# A minibinder against a bacterial cupin domain-containing protein

The starting design was a 90-residue minibinder that laid one strand and two helices against its target, a bacterial cupin domain-containing protein.

Target sequence: MKGGWFIGDFAPAAMRCAGAEVAVKHVRAGTHEPLHEHRLATEATVVVAGRIRIGGEEWRTGDIIVVLPHTKTDFTAITDAVLVVVKTPSVIGDKYAVALAPDQVGLG

Starting binder sequence: NKDSPNILRIYNLDFFGLNLNEDFDEEDILEAILNILERLIERLAKAFPDGGAPRRLRKAIRPLLRILRELAKQLKEVLKELRRARKRRQ

Predicted starting complex, target first:
Amino acid sequence: MKGGWFIGDFAPAAMRCAGAEVAVKHVRAGTHEPLHEHRLATEATVVVAGRIRIGGEEWRTGDIIVVLPHTKTDFTAITDAVLVVVKTPSVIGDKYAVALAPDQVGLG
Amino acid sequence: NKDSPNILRIYNLDFFGLNLNEDFDEEDILEAILNILERLIERLAKAFPDGGAPRRLRKAIRPLLRILRELAKQLKEVLKELRRARKRRQ
């Protein structure tokens, strides 16, 4: 598999779909995505192989993580991993970086 | 940190039969994705049954289940087409 078959509302795609997108992601150990959130999309991640960390917890082969909109999450690959990610709806630009301010939720 | 109510955790001890190999041709890859989607549908429906989940979760999960089922149906049709095209080339 060459960086993943993509199903979604874009070209090129293995199958075009306006309501959702599916990616197969091959990630190397140590890959990290900083804190982010989606405003519209629900994201379901299936761990096909390996171990990853999301939300301060470790997830392994066979685990399913569903992240609802407006949820701050990061991502780290603990080992090389293979993931299947489904996002619905399919919205361009729905990934927003979250600033890492230590006192963001504290008393000011 | 406190548990986030917006991260839904479904621990699955065995995800039997799941395989995504670099050497797979187009048909095998799409069949593997279909299997994954069907297992995802099964687990989500079991974890969040109709009438048993809080209203907020139902509003989030119901559209996901609907689109996953539609994707699985469409993917089955794509696989049928790929198999017919393979036969015509042989």

The binder's strand ran along a target strand, with backbone hydrogen bonds from binder Asn6, Leu8 and Ile10 to target Leu68, Val66 and Ile64. Binder Arg9 added a salt bridge to target Glu57. The following loop and first helix covered a hydrophobic sheet including target Val24, Val46 and Val48, while the second helix reached from target Leu68 past Thr88 to Met15.

All structures were computed, and each effect on binding was a judgment from the modelled interface, not a measurement.

## Step 1: p.Leu44Val/p.Ile67Leu

When p.Leu44Val/p.Ile67Leu was introduced into the starting design, predicted binding was greatly weakened. Binder Leu44 had only grazed target Val66, and binder Ile67 had brushed target Gly19, Ala20 and Thr88. The variant could not be placed reliably, and neither change could be blamed alone.

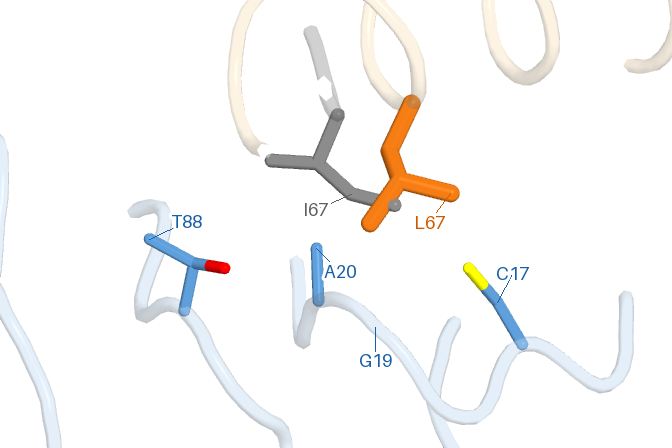
The p.Ile67Leu change, with the old side chain in gray, the new in orange, and target Gly19, Ala20 and Thr88 in blue. Dashes in these pictures mark polar contacts in a single prediction; some don't hold up in repeat predictions, and the text doesn't count them.

## Step 2: p.Leu44Phe

Introducing p.Leu44Phe sharply decreased the binder's predicted affinity. Leucine had made scant contact with target Val66, and phenylalanine yielded no trustworthy complex. The larger ring may have disturbed the binder's own helix packing, but the contacts did not establish a cause.

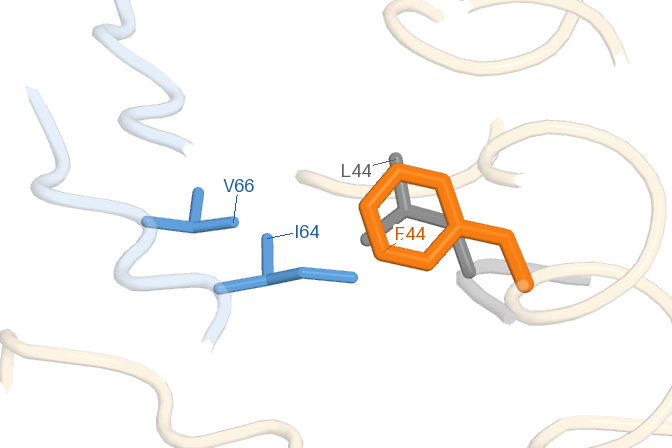
The p.Leu44Phe change near target Ile64 and Val66.

## Step 3: p.Leu64Ile

Carrying p.Leu64Ile, the binder was severely impaired in modelled binding relative to the starting design. Leu64, in the binder's second helix, had rested on target Thr88; with isoleucine, the binding arrangement became uncertain. Isoleucine branches next to the backbone, a shape that may have fitted this helical site poorly.

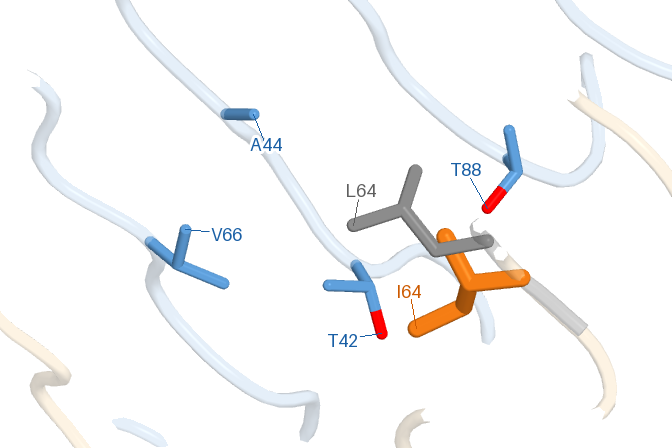
The p.Leu64Ile change with target Thr42, Ala44, Val66 and Thr88.

## Step 4: p.Leu64Met

When p.Leu64Met was introduced, predicted binding improved. Methionine kept the contact with target Thr88 and also reached Thr42 and Ala44. Elsewhere, binder Leu40 gained target Ala44 and binder Leu71 gained target Met15, while binder Leu68 lost target Val86. A longer, unbranched chain apparently suited this patch of small residues better than leucine or isoleucine. This design became the running best.

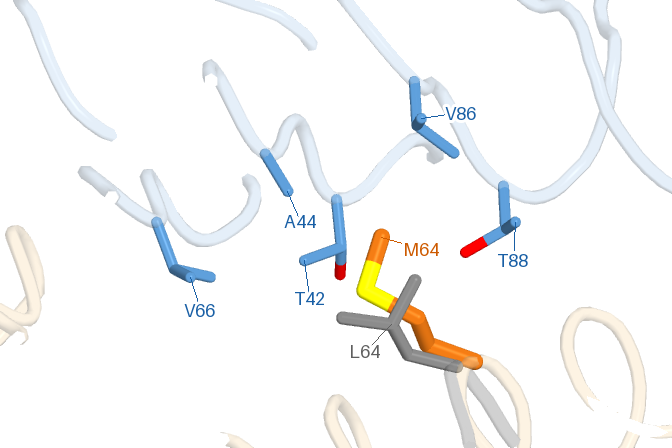
The p.Leu64Met change among target Thr42, Ala44, Val86 and Thr88.

## Step 5: p.Asn6Arg/p.Gln74Tyr

Introducing p.Asn6Arg/p.Gln74Tyr greatly decreased computed affinity. Binder Asn6 had made a backbone hydrogen bond to target Leu68 and lain against Leu68 and Thr71; arginine merely skimmed target Val66 and Thr71. Binder Tyr74 engaged target Met15 more fully than glutamine had. Fraying at the end of the strand pairing was a plausible cause, although the changes were not separated.

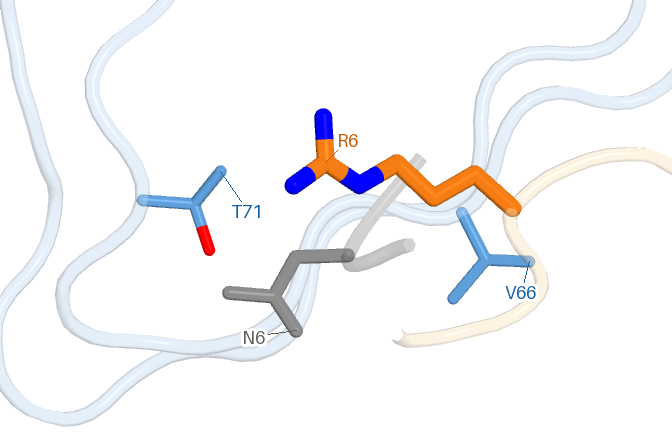
The p.Asn6Arg change near target Val66 and Thr71, with the old binder laid onto the new pose.

## Step 6: p.Leu20Ala

With p.Leu20Ala, the binder was predicted to bind less well than the running best. Leu20 had reached from a binder loop onto target Val24, Val48 and Val82, whereas alanine held no consistent contact. A methyl group was probably too short to cover this valine cluster.

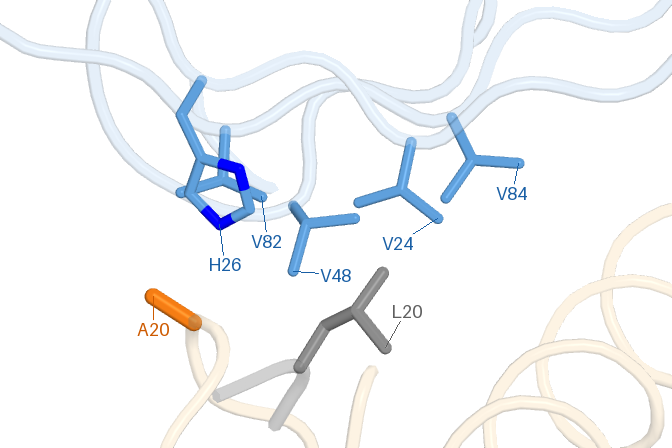
The p.Leu20Ala change with target Val24, Val48 and Val82.

## Step 7: p.Glu22Arg

When p.Glu22Arg entered the running best, predicted binding was essentially unchanged. Both side chains lay against target His26, suggesting that charge mattered little at this binder loop position. The change was not kept.

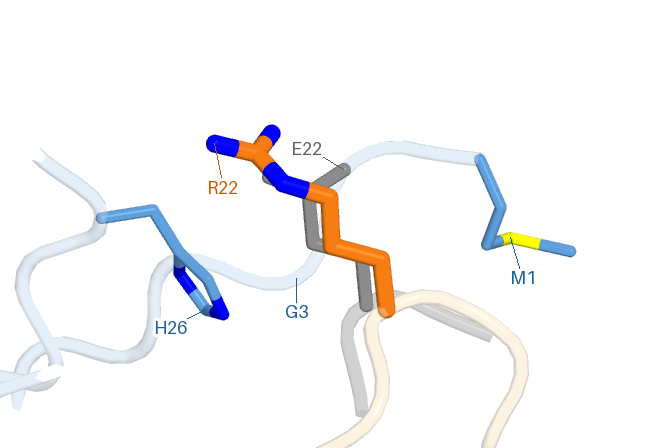
The p.Glu22Arg change near target Met1, Gly3 and His26.

## Step 8: p.Phe15Leu

Introducing p.Phe15Leu increased predicted affinity. Phenylalanine in this binder loop had touched target Val46, Gly62 and Ile64, and leucine retained only Gly62. However, binder Asn12 gained a backbone-to-backbone hydrogen bond with target Gly62, and binder Leu30 met target Ile7 and Ala14. The smaller side chain may have let the loop and first helix settle. The change was carried forward.

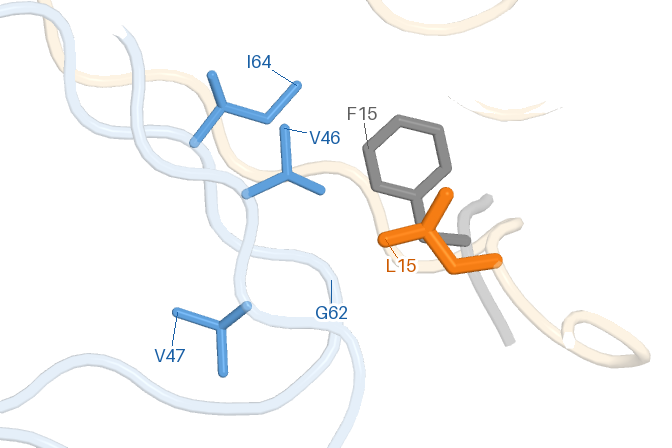
The p.Phe15Leu change beside target Val46, Gly62 and Ile64.

## Step 9: p.Leu75Met

Carrying p.Leu75Met, the binder was impaired in computed binding relative to the running best. Either residue reached from the second helix to target Ile7 and Met15. That helix gained contacts with target Cys17 and Ala20, while the first helix lost contacts with target Ala14 and Val22. This exchange did not clearly explain the result.

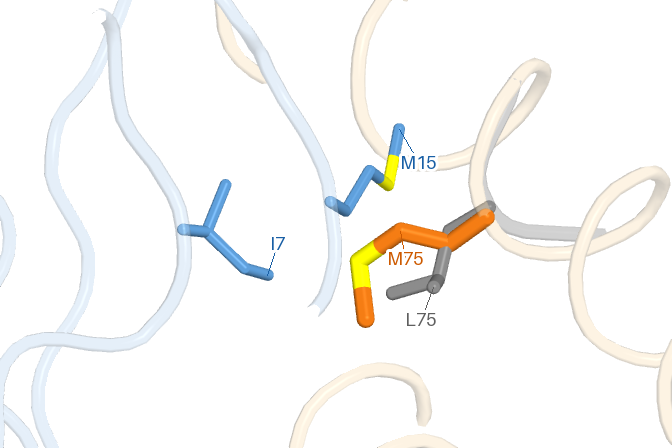
The p.Leu75Met change with target Ile7 and Met15.

## Step 10: p.Arg43Phe

When p.Arg43Phe was introduced, modelled binding was much weakened. Arg43, in the binder's first helix, had leaned on target Ile64; phenylalanine found no lasting contact, and binder Met64 lost target Ala44. Arginine's flexible hydrocarbon stem may have reached a surface that the rigid ring could not.

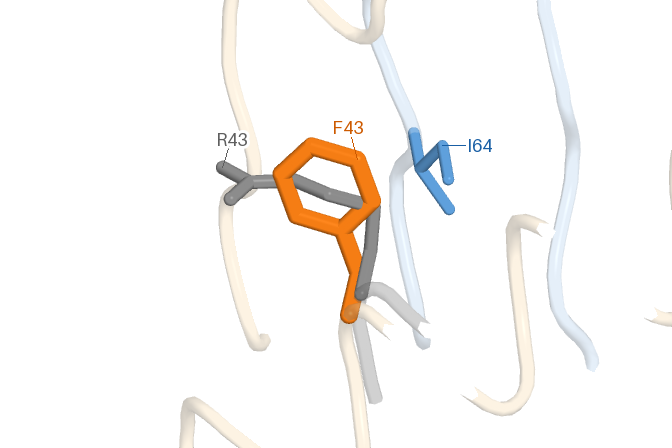
The p.Arg43Phe change near target Ile64.

## Step 11: p.Leu40Met/p.Arg56Lys

Introducing p.Leu40Met/p.Arg56Lys raised expected affinity. In the running best, binder Leu40 had contacted target Ile64; methionine extended this to target Val46 and Val86. Binder Lys56 settled against target Leu68, which arginine had hardly reached. Either change could have helped by covering more hydrophobic surface, and both were carried forward.

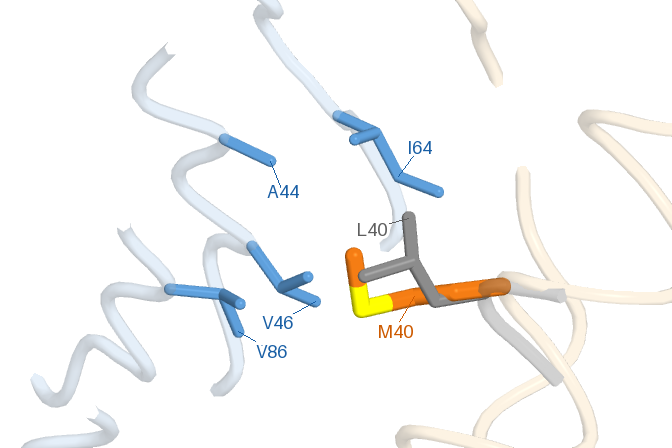
The p.Leu40Met change among target Ala44, Val46, Ile64 and Val86.

## Step 12: p.Leu20Val/p.Met40Trp

With p.Leu20Val/p.Met40Trp, predicted binding fell far below that of the running best. Binder Leu20 had covered target Val24, Val48 and Val82, and binder Met40 had covered target Val46, Ile64 and Val86. No dependable complex emerged for the variant. Valine may have been too short, as alanine seemed to be, or tryptophan too bulky.

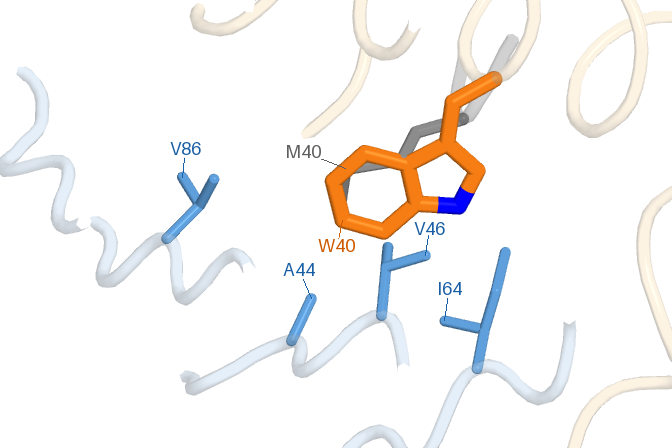
The p.Met40Trp change with target Ala44, Val46, Ile64 and Val86.

## Step 13: p.Glu26Asp

When p.Glu26Asp was introduced, computed binding weakened greatly. Glu26, in the binder's first helix, had rested on target Ala14, while aspartate only brushed target Phe6. Since the charge was preserved, shorter reach or aspartate's lower helix propensity offered likelier explanations.

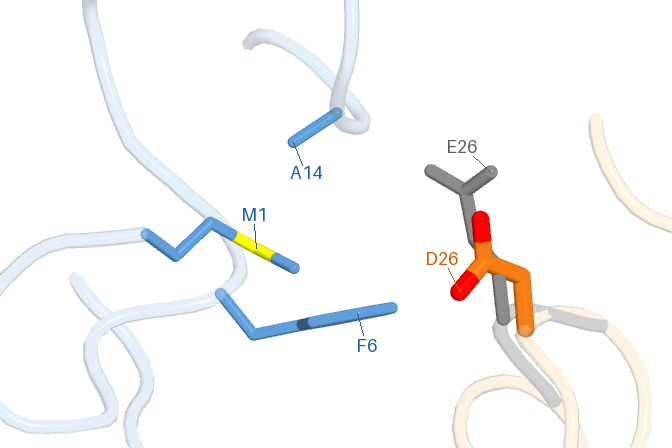
The p.Glu26Asp change near target Met1, Phe6 and Ala14.

## Step 14: p.Pro5Met

Introducing p.Pro5Met steeply decreased predicted affinity. Both residues made only glancing contact with target Leu68, although binder Asn12 lost a backbone hydrogen bond to target Asp63. Local contacts explained little; proline's rigidity may have steadied the loop leading into the binder's strand.

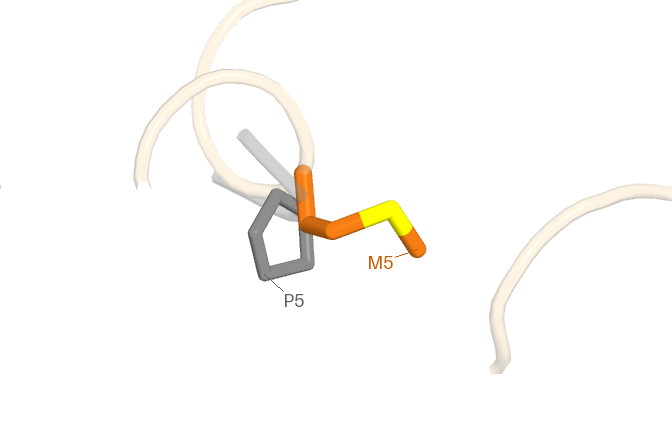
The p.Pro5Met change, with no target residue close enough to be drawn.

## Step 15: p.Tyr11Phe

Carrying p.Tyr11Phe, the binder was heavily impaired in modelled binding relative to the running best. Tyr11 on the binder's strand had lain against target Trp59, whereas phenylalanine just grazed target Gly62. Binder Arg9 gained a salt bridge to target Asp63, but binder Asn12 lost its hydrogen bonds to target Gly62 and Asp63. The tyrosine hydroxyl may have helped position this end of the strand.

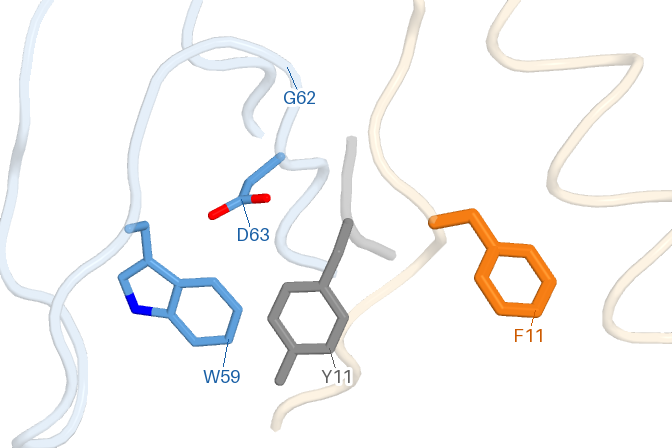
The p.Tyr11Phe change beside target Trp59, Gly62 and Asp63.

## Step 16: p.Ile29Thr

When p.Ile29Thr was introduced, predicted binding stayed about the same. Both residues touched target Phe6 from the first helix, and binder Ile33 now touched it too. The site apparently tolerated a smaller, more polar residue, but the running best was not replaced.

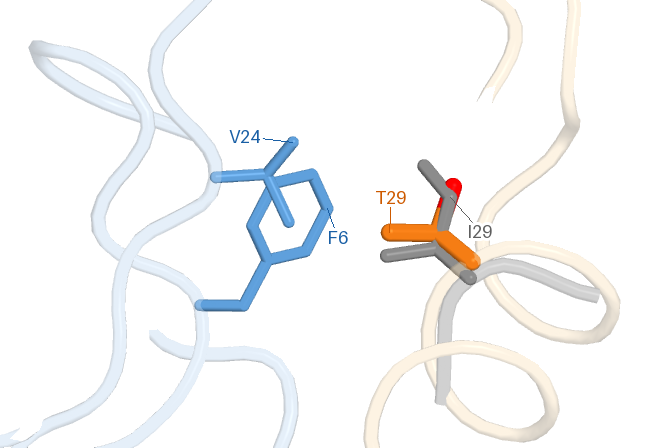
The p.Ile29Thr change with target Phe6 and Val24.

## Step 17: p.Ile10Val/p.Ile29Thr

Introducing p.Ile10Val/p.Ile29Thr increased computed affinity. Binder Val10 preserved isoleucine's backbone hydrogen bond and packing with target Ile64, while binder Thr29 and Ile33 again met target Phe6. Binder Asn12 lost its bond to target Asp63, and binder Leu15 left target Gly62. Because p.Ile29Thr alone had been neutral, the gain pointed to valine, at least alongside threonine, though the contacts did not reveal why. Both changes were kept.

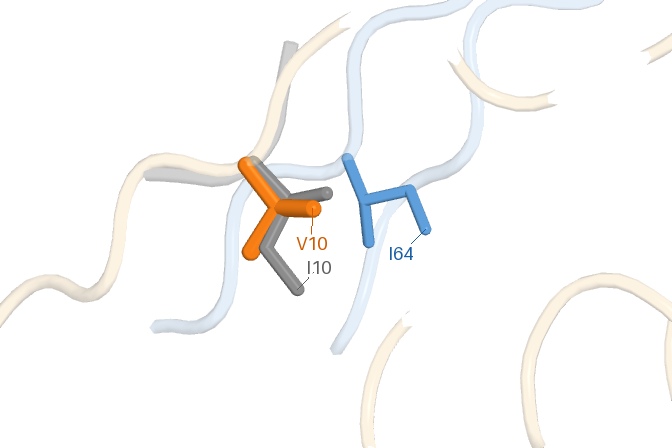
The p.Ile10Val change beside target Ile64.

## Step 18: p.Glu26Asp/p.Leu30Phe

With p.Glu26Asp/p.Leu30Phe, the binder was predicted to bind less well than the running best. Binder Phe30 kept leucine's contacts with target Ile7 and Ala14 and added target Met15. Binder Asp26, however, only skimmed target Ala14, where glutamate had packed, and binder Ile33 lost target Phe6. Aspartate was the likelier liability, given its earlier result, but phenylalanine was never tried alone.

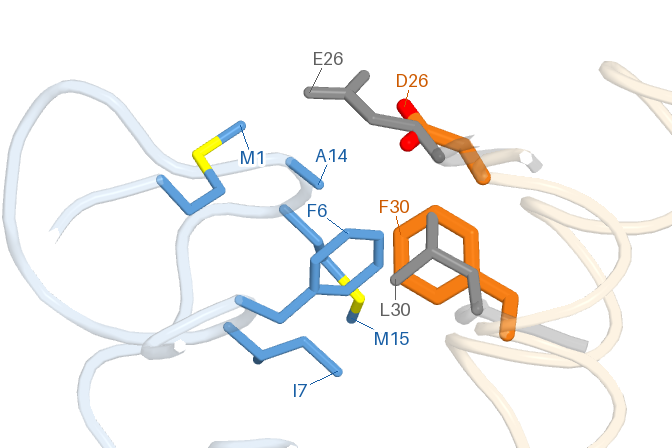
The p.Glu26Asp/p.Leu30Phe changes with target Phe6, Ile7, Ala14 and Met15.

## The resulting design

The overall best design came from step 17 and carried p.Ile10Val/p.Phe15Leu/p.Ile29Thr/p.Leu40Met/p.Arg56Lys/p.Leu64Met. It was predicted to bind far better than the starting design, and its interface was modelled with confidence.

Final binder sequence: NKDSPNILRVYNLDLFGLNLNEDFDEEDTLEAILNILERMIERLAKAFPDGGAPRKLRKAIRPMLRILRELAKQLKEVLKELRRARKRRQ

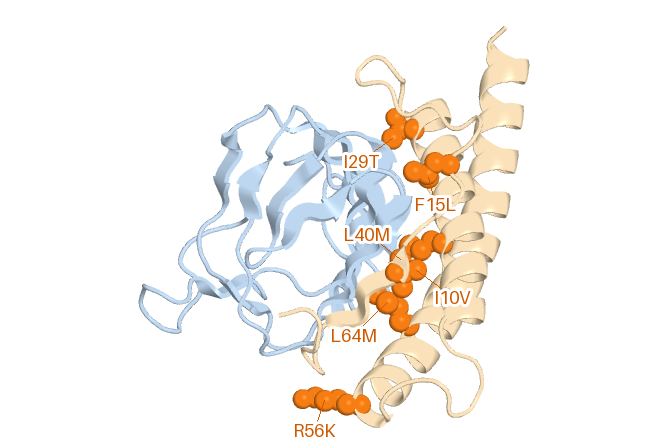
The whole final complex, with the target in pale blue, the binder in pale orange, and side chains differing from the start as orange spheres.

## What this target wants from a binder

The predictions favored a binder whose backbone, from Asn6 to Leu13, paired with the target from Leu68 to Gly62, with binder Arg9 forming a salt bridge to target Glu57. Around that pairing, they favored keeping binder Pro5, Tyr11 and probably Asn6, with valine at position 10 and leucine rather than phenylalanine at 15.

Over the target's hydrophobic sheet, they favored aliphatic side chains with enough reach: binder Leu20 on target Val24, Val48 and Val82, and binder Met64 on target Thr42, Ala44 and Thr88. Binder Met40, on target Val46 and Val86, was favored together with binder Lys56. Near target Ala14 and Met15, binder Glu26 and Leu75 were preferred to the alternatives tried, while binder positions 22 and 29 accepted different chemistry.

The predictions disfavored shortening binder residues 20 or 26, placing isoleucine at 64, and putting aromatic rings at 43, 44 or possibly 40. Even on this hydrophobic surface, shape and flexibility appeared to matter more than added bulk.